# Side-chain substitutions in an antibody against a zinc metallopeptidase

The target is a neutral zinc metallopeptidase from Herbidospora.

Target sequence: MRSCPEYSTTIEDFLTAQNYLREGAECLDATWTSFFKKAKLPFRKPGMEFISKPTKTRACGNMDGFWGGAYCQDTQGLVVLVDGWMLEYEGTPFLFYVLAHEYGHHVQQRSGIIKAHYKLMPKSTKAAYKWHARLELQADCLSGAFLRSIWASTGRDSHDWQQLLTYIKEDMGDPTHGGGKSRAAWTDRGFKAGSPSVCNTYKAPASQVA

Starting antibody Fv, numbered sequentially along each chain: VH: EVQLVESGGGLIQPGGSLRLSCVVSGFTISVYVMSWIRQAPGKGLEWVSVIYPNGRTNYADSVKGRFTISRDSSQNTLYLQMNSLRAEDTAVYYCARRHRRTFAWGQGTLVTVSS VL: DIQMTQSPSPLSASVGDRVTITCQASQDISYYLNWYQQKPGKAPKLLIHDASSLEAGVPSRFSGSGSGTDFTFTISSLQPEDIATYYCQQLGTVPYTFGGGTKVEIK

Predicted starting complex, target first:
């Protein structure tokens, strides 16, 4: 298991949060570069931008009305919005969860999953939303697998993990990302396995991706 | 539905102690930022204390050292232990949950500190 | 601590009037400003979050604008049920300070 730098304390401002996320991104880069090398697949690091308010971004254009993170396949870049509430929620794992989720989309891009996803997308809006949830839940599962790899280095325990899952379950569900229960379950599945091998949301029954 | 119900207010002499409770429902208390906010009669709102999901706390200078915020996740209850009460602590005390940039409020409980 | 200067302090207006209340922050607080309505004997009710976003069920006559340090709350046509005290609150950093309040009364 790759060890990442220990993150100690309160993230109280944008510069501290940005440095924290840059360190997490370096760990993500190393982890996934190693994974792709073992799989004998080419890999390039994503672009990264950290913003403190909705603004125009190089990777994703205008981010008005947005919170959390985004991945933009045409630029292969990710953006994380670090705003007031993220600075108050001192759960180090939540900031890494957001970053690792968006990085998971880059993994999906580099492995050909995003191309296949849109090629097979249903035409109806309702079916397309349900199909899209499988992509997002896979990114959650990939995020969980990464969080497992750093958990010991952050000094966090199983209580901290259950707190993160509870927040995801209660607050993170929507029609295009999956219900909060599904998001928490897939994140936990990746964490418990410590491996992307359990993250095939496209073969999962509808009840698990609803 | 999110609900917050405060209790434990009453009449107390200066120097006394009270413990306020706020029972919450519709959410898990330990994963949200919880606050106490007060309002003296005829006055504006004053932030008192906060507890974060990781257990870190912070206090207004006027109550630091005298008040302690805490929670019991098994009972979904927020507490405010108020010691060394002063006349200026007389107020309605509100329990509030922060959810991102919004607050959900309880109905408040009155604390009167008077000889 | 961030100081929130709210004006006017009391305000009298007639039914149907446009009412404007301002808040000024001593430091840049981005969009992190809430507006509350408080009726006598009741808890504050959140009307607007993030300076301009209406809470669900809040009438469209209420609006907010601004960013940075200068913020405006508007009631486009005052109704009798709008008699209350209105507060702004910054959420950029602890302590989450409030404005002094504006009591709105009908003439």
């Amino acid at each position: 298991m790759r060890s990442c730098p220990e993150y100690s304390t309160t993230i109280e401002d944008f510069l501290t949060a940005q440095n924290y996320l840059r360190e997490g991104a370096e760990c993500l880069d190393a982890t996934w570069t190693s994974f792709f090398k073992k799989a004998k697949l080419p890999f390039r690091k994503p672009g990264m931008e950290f913003i403190s308010k909705p603004t125009k971004t190089r990777a994703c254009g205008n981010m008005d009305g947005f919170w959390g993170g985004a991945y933009c396949q045409d630029t292969q870049g990710l953006v994380v919005l670090v705003d007031g509430w993220m600075l108050e929620y001192e759960g180090t794992p939540f900031l890494f969860y957001v970053l690792a989720h968006e990085y998971g989309h880059h993994v999906q891009q580099r492995s050909g999953i995003i191309k296949a996803h849109y090629k097979l997308m249903p035409k109806s809006t309702k079916a397309a939303y349900k199909w899209h949830a499988r992509l997002e839940l896979q990114a959650d599962c990939l995020s969980g697998a990464f969080l497992r790899s750093i958990w010991a280095s952050t000094g966090r325990d199983s209580h901290d993990w259950q707190q993160l899952l509870t927040y995801i379950k209660e607050d993170m569900g929507d029609p295009t990302h999956g219900g909060g229960k599904s998001r928490a379950a897939w994140t936990d599945r990746g964490f418990k396995a410590g491996s992307p091998s359990v993250c095939n949301t496209y073969k999962a029954p509808a009840s698990q991706v609803a | 539905e999110v609900q917050l119900v405060e209790s434990g207010g009453g009449l107390i002499q200066p120097g006394g102690s009270l413990r306020l409770s706020c029972v919450v429902s519709g959410f898990t208390i330990s994963v949200y930022v919880m606050s106490w906010i007060r309002q003296a009669p005829g006055k504006g709102l004053e932030w008192v204390s906060v507890i974060y999901p990781n257990g870190r706390t912070n206090y207004a200078d006027s109550v630091k050292g005298r008040f302690t915020i805490s929670r019991d996740s098994s009972q979904n209850t927020l507490y405010l232990q108020m010691n060394s009460l002063r006349a200026e602590d007389t107020a309605v005390y509100y329990c509030a949950r922060r959810h991102r940039r919004t607050f959900a409020w309880g109905q408040g409980t009155l604390v009167t500190v008077s000889s | 601590d961030i100081q929130m200067t709210q004006s006017p302090s009391p305000l009298s207006a007639s039914v149907g009037d446009r009412v404007t209340i301002t808040c000024q922050a001593s430091q840049d607080i981005s969009y992190y400003l809430n507006w509350y309505q408080q009726k006598p004997g009741k808890a504050p009710k959140l009307l607007i979050h993030d300076a301009s976003s209406l809470e669900a069920g809040v009438p469209s006559r209420f609006s907010g604008s601004g960013s940075g340090t200068d913020f405006t709350f508007t009631i486009s046509s005052l109704q009798p049920e709008d008699i209350a005290t209105y507060y702004c609150q910054q959420l950029g950093t602890v302590p989450y300070t409030f404005g002094g309040g504006t009591k709105v009364e009908i003439k």

All structures and binding effects here are computed predictions rather than measurements, and they could be mistaken.

1. With VH V33S and VH H99R, the predicted complex seemed far more tightly bound than the starting one. In CDR-H1, V33 had only grazed target E88, whereas the serine hydroxyl hydrogen-bonded to it. In CDR-H3, H99 had hydrogen-bonded to target D171, and arginine made a salt bridge there. VH V31 also gained contact with target Y167. Both new side chains suited a carboxylate, which probably explains the gain, though their shares could not be separated. This design became the baseline.

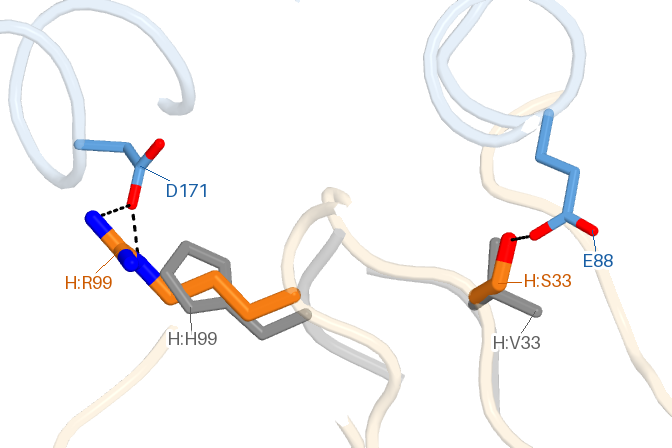
VH H99R and V33S beside target E88 and D171, with old side chains in gray, new ones in orange and target residues in blue. In every panel, a dashed line is a polar contact in that particular model; the text goes by what most predictions agree on, which may be fewer bonds.

2. The variant with VH S33R and VL Y31V was predicted to bind less tightly than the baseline. Arginine replaced the serine's hydrogen bond to target E88 with a salt bridge and reached target W85 and Y89, but VH R100 lost its own contact with W85. In CDR-L1, valine still touched target P54 but gave up the tyrosine's contacts with target K53 and D83. Crowding around W85 or the lost light-chain contacts may have outweighed the new salt bridge. Neither substitution was kept.

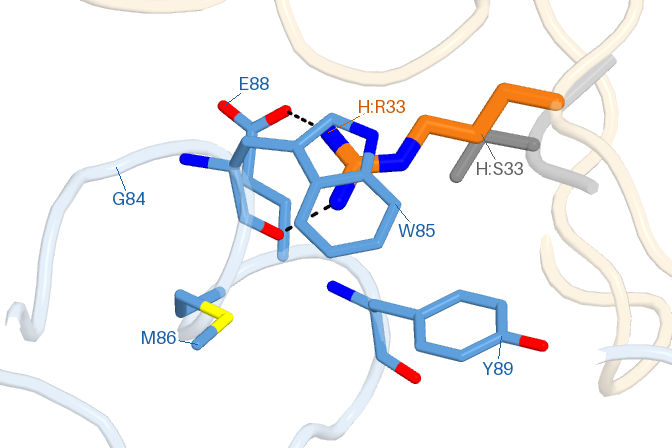
VH S33R with target W85, E88 and Y89.

3. For VH Y32K with VH Y52W, the model returned severely impaired binding. Y32 had rested against target Y167, and Y52, in CDR-H2, against target E88. The variant could not be placed reliably, so there were no new contacts to read. Losing an aromatic ring at 32 or adding bulk at 52 could each have been responsible. The baseline stayed.

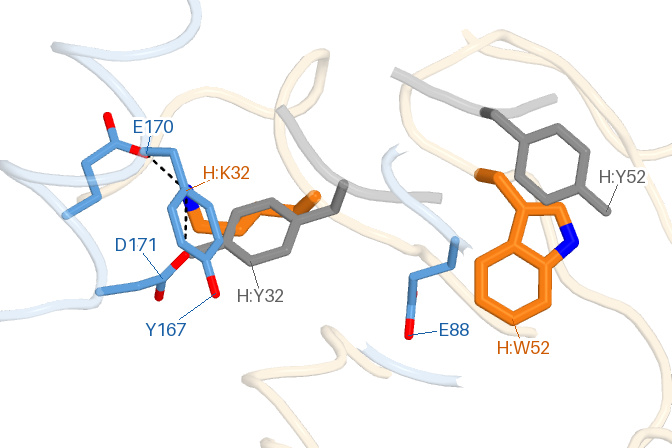
VH Y32K and Y52W with target E88, Y167, E170 and D171.

4. When VH V31A and VH R98M were made, predicted affinity fell steeply. V31 had sat against Q163, T166 and Y167 on a target helix, while R98 had lain along target W85 and formed a salt bridge with target E88. Again no trustworthy pose emerged. Alanine offers less surface and methionine has no charge, so either could plausibly have weakened an anchor. Both were discarded.

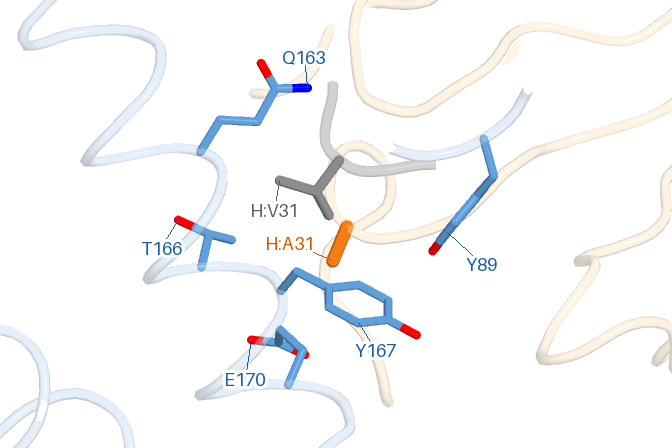
VH V31A with target Y89, Q163, T166 and Y167.

5. The model suggested that VH R56K and VL G92D left affinity higher than before. At VH 56, the positive charge switched salt-bridge partners from target E12 to E90. In CDR-L3, glycine had made no lasting contact, whereas aspartate paired with target K53. Backbone hydrogen bonds also shifted, disappearing at target Q163 and appearing at target K53, Y89 and E90. Better charge matching at these loops is a reasonable explanation, and the pair entered the baseline.

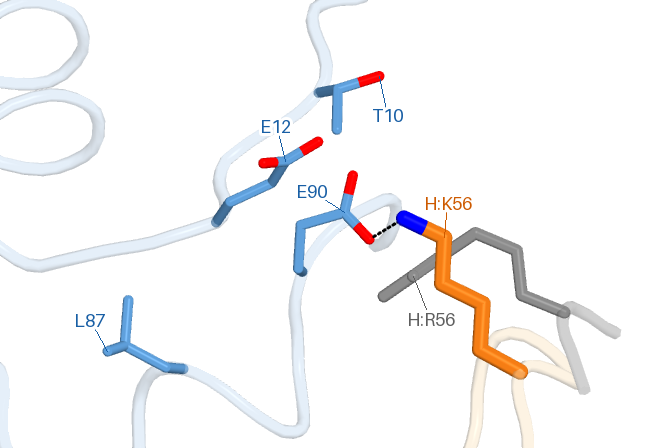
VH R56K with target T10, E12 and E90.

6. With VL Y32D and VL Y96W, the modelled complex seemed more loosely bound. Y32 had leaned on target P54 and hydrogen-bonded to target D83; the short aspartate held neither and shared D83's negative charge. Tryptophan at 96 touched target E88 without the tyrosine's hydrogen bond. The salt bridge to target K53 also passed from VL D92 to VL D28. The lost tyrosine interactions probably outweighed any compensation, and the baseline was unchanged.

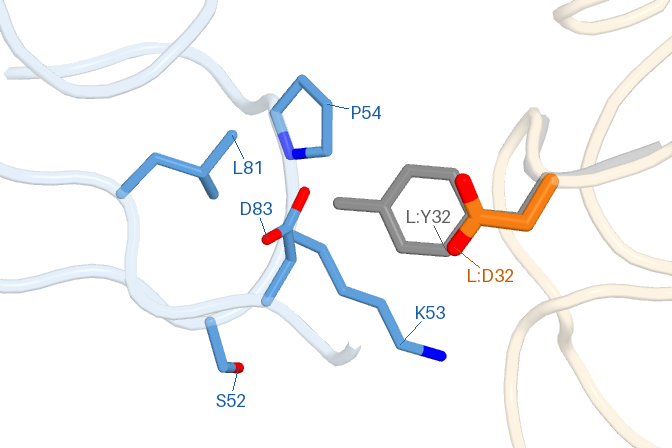
VL Y32D with target K53, P54 and D83.

7. The VH V31L and VH S33N variant was expected to bind less tightly than the baseline. Leucine kept the contacts with target T166 and Y167 but lost the backbone hydrogen bond to target Y89. Asparagine still hydrogen-bonded to target E88. Nearby, VH T28 came away from target T166, and VH N54 lost its hydrogen bond to the target E90 backbone. The larger side chains may have nudged the loops out of position. Neither was retained.

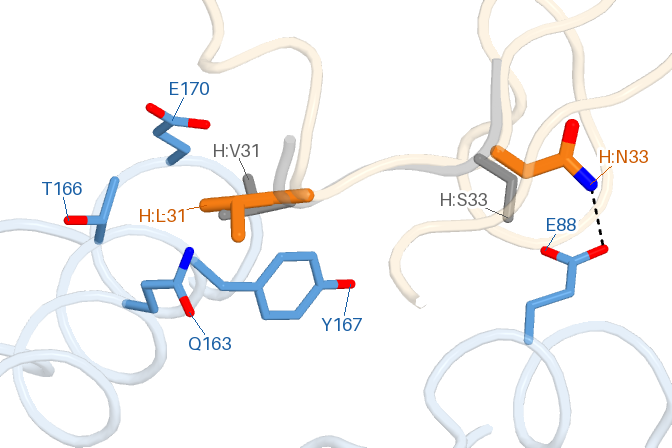
VH V31L and S33N with target E88, T166 and Y167.

8. For VL D28N with VL D50N, the prediction was greatly impaired binding. D28 had made a backbone hydrogen bond to target K53, which the asparagine only brushed. Position 50, in CDR-L2, had no stable contact in either form. Removing negative charge near K53 may have mattered, but the contacts do not explain so large a drop. Both aspartates stayed.

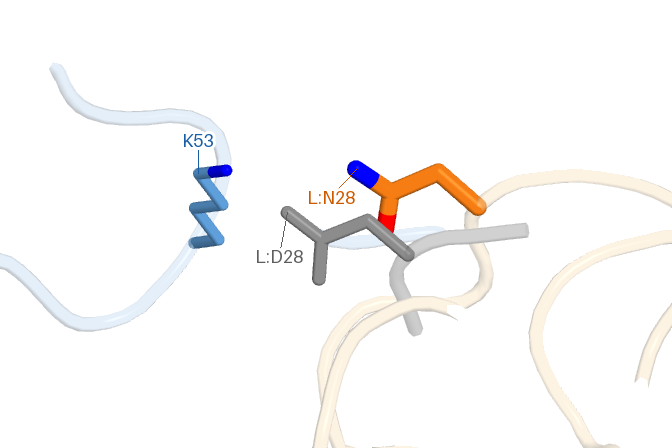
VL D28N beside target K53.

9. When VH P53R and VH R100G were introduced, computed affinity dropped sharply. R100 had lain against target W67 and W85 while holding target D171 through a salt bridge and a hydrogen bond to its backbone. Glycine left only faint contact with the tryptophans. Arginine at 53 kept the proline's contact with target Y89 and reached W85 and D171 itself, but VH T28, V31 and N54 all lost interactions. Reaching those residues from another loop apparently could not replace the original arrangement, and the design was set aside.

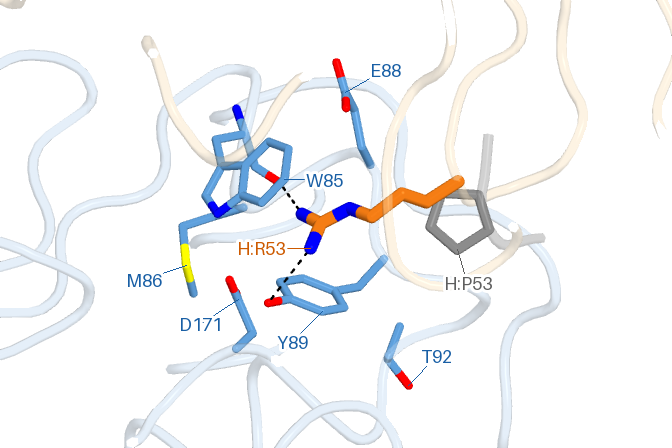
VH P53R with target W85, Y89 and D171.

10. The model suggested that VH Y52K and VL Y31I left affinity about where it was. Lysine lay against target E88 much as tyrosine had. Isoleucine scarcely reached target P54 and lost the tyrosine's contacts with target D64 and G65. Elsewhere, hydrogen bonds to target D83 and E90 disappeared, while those to target Q163 returned and VL D28 formed a salt bridge with target K53. Gains and losses may have cancelled, and the baseline stood.

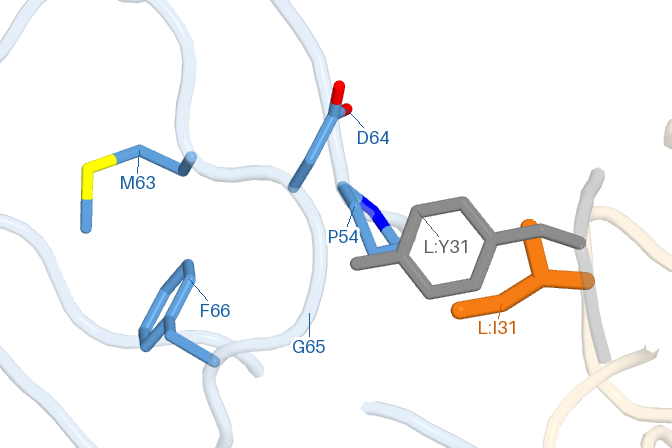
VL Y31I with target P54, D64 and G65.

11. With VH Y32F and VH S33E, the predicted complex seemed much more loosely bound. The antibody adopted a different pose. Y32 had touched target Y167, E170 and D171 and hydrogen-bonded to E170, but phenylalanine ended up beside target G84 and E88. Glutamate at 33 lost the hydrogen bond to E88 and just grazed target W67. Repulsion from E88, the missing hydroxyl at 32, or both could have dislodged the loop. Neither substitution was carried forward.

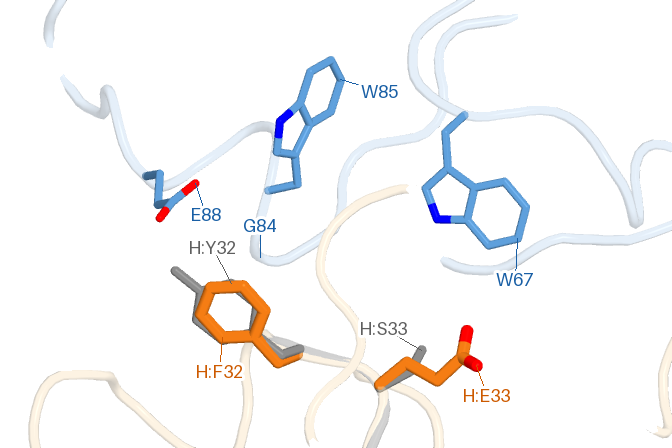
VH Y32F and S33E with target W67, G84 and E88, the old binder laid onto the new pose.

12. The variant with VH Y52K and VH N54G was predicted to bind more tightly than the baseline. This time K52 both lay against target E88 and formed a salt bridge with target E90. Glycine gave up the asparagine's hydrogen bond to the E90 backbone, while VH K56 settled against E90. Since Y52K had made no such bridge in design 10, removing the side chain at 54 may have given the lysine access. This became the baseline.

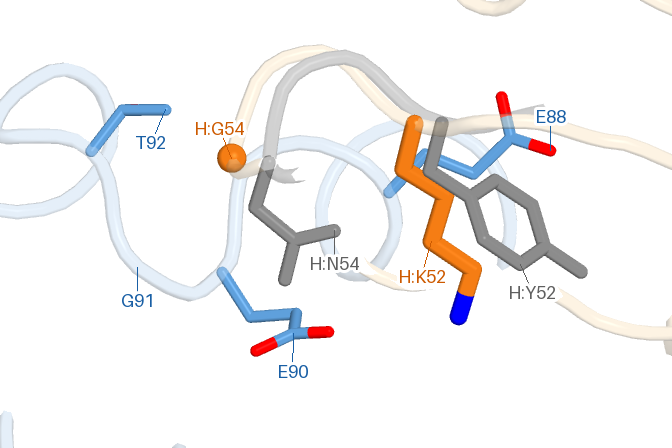
VH N54G and Y52K with target E88, E90 and T92.

13. For VH T28R with VH R100W, the model gave much weaker binding. T28 had touched target T166 and hydrogen-bonded to target E170; arginine merely rested against E170, with no salt bridge. Tryptophan at 100 kept contact with target W67 and W85 but lost the polar interactions with target D171. CDR-H1 also lost contacts with target Q163 and Y167. Aromatic contact seemed a poor replacement for the charge at 100, although T28R may have shared the blame. Both were dropped.

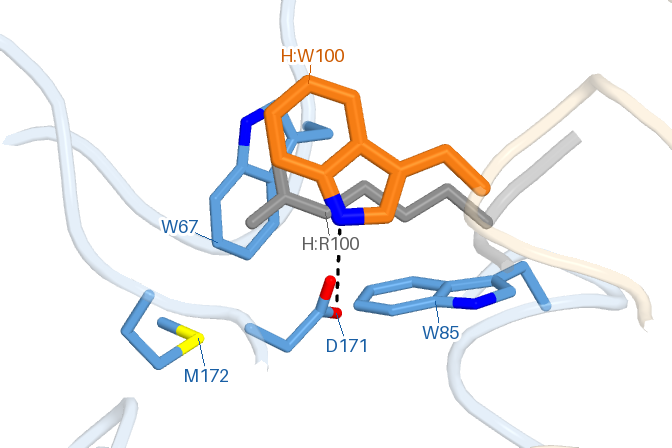
VH R100W with target W67, W85 and D171.

14. When VH R100K and VL Y96L were made, predicted affinity was roughly preserved. Lysine reproduced the arginine's interactions with target W67, W85 and D171, as might be expected of another long chain with a positive tip. Leucine lost the tyrosine's hydrogen bond to target E88 and hardly touched it, suggesting that this bond was dispensable here. With no clear gain, the baseline remained.

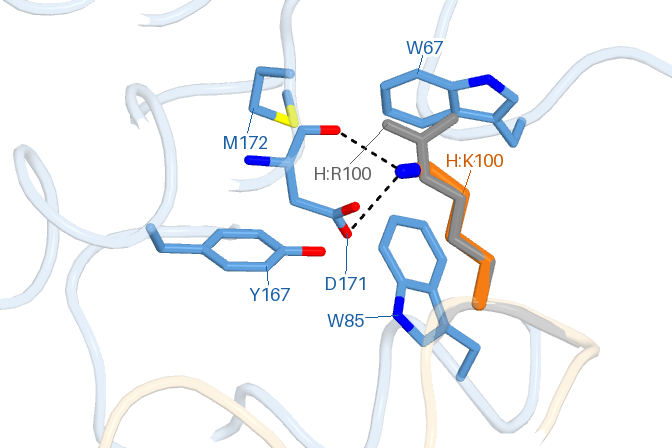
VH R100K with target W67, W85 and D171.

The best design overall was design 12, carrying VH V33S, Y52K, N54G, R56K and H99R together with VL G92D. Its interface was modelled with confidence, and it was predicted to bind far more tightly than the starting antibody.

Final sequence: VH: EVQLVESGGGLIQPGGSLRLSCVVSGFTISVYSMSWIRQAPGKGLEWVSVIKPGGKTNYADSVKGRFTISRDSSQNTLYLQMNSLRAEDTAVYYCARRRRRTFAWGQGTLVTVSS VL: DIQMTQSPSPLSASVGDRVTITCQASQDISYYLNWYQQKPGKAPKLLIHDASSLEAGVPSRFSGSGSGTDFTFTISSLQPEDIATYYCQQLDTVPYTFGGGTKVEIK

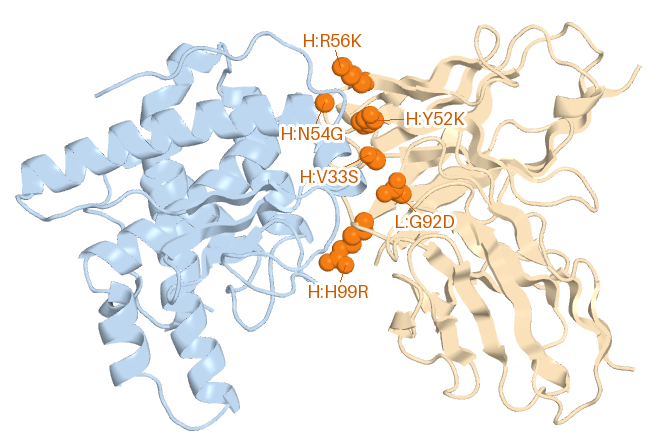
The whole final complex, with the target in pale blue, the binder in pale orange and side chains that differ from the start as orange spheres.

Because substitutions came in pairs, the lessons about single positions are inferences. Above all, the predictions favor positive charges that reach this target's acidic residues: VH R98 at E88, R99 and R100 at D171, R101 at D83, and K52 and K56 at E90, perhaps helped by glycine at VH 54. VH 100 appears to need a long, positive side chain, either arginine or lysine, that can also lie against target W67 and W85. Target K53 calls for the opposite charge, favoring aspartate at VL 92 and probably at VL 28.

In CDR-H1, the predictions favor a close fit: VH T28, V31 and Y32 along the target helix from Q163 to D171, and a small hydrogen-bonding serine at VH 33 facing target E88. They also favor keeping VL Y32 against target P54 and D83, while VL 31 and 96 each tolerated an aliphatic replacement in one pairing. They argue against larger or acidic residues at VH 33, resizing VH V31, replacing either chain's Y32, and removing the charge at VH 98 or 100. Extra arginines at VH 28, 33 or 53 all came in designs predicted to bind more weakly, so positive charge seems to help only where it fits without displacing existing contacts.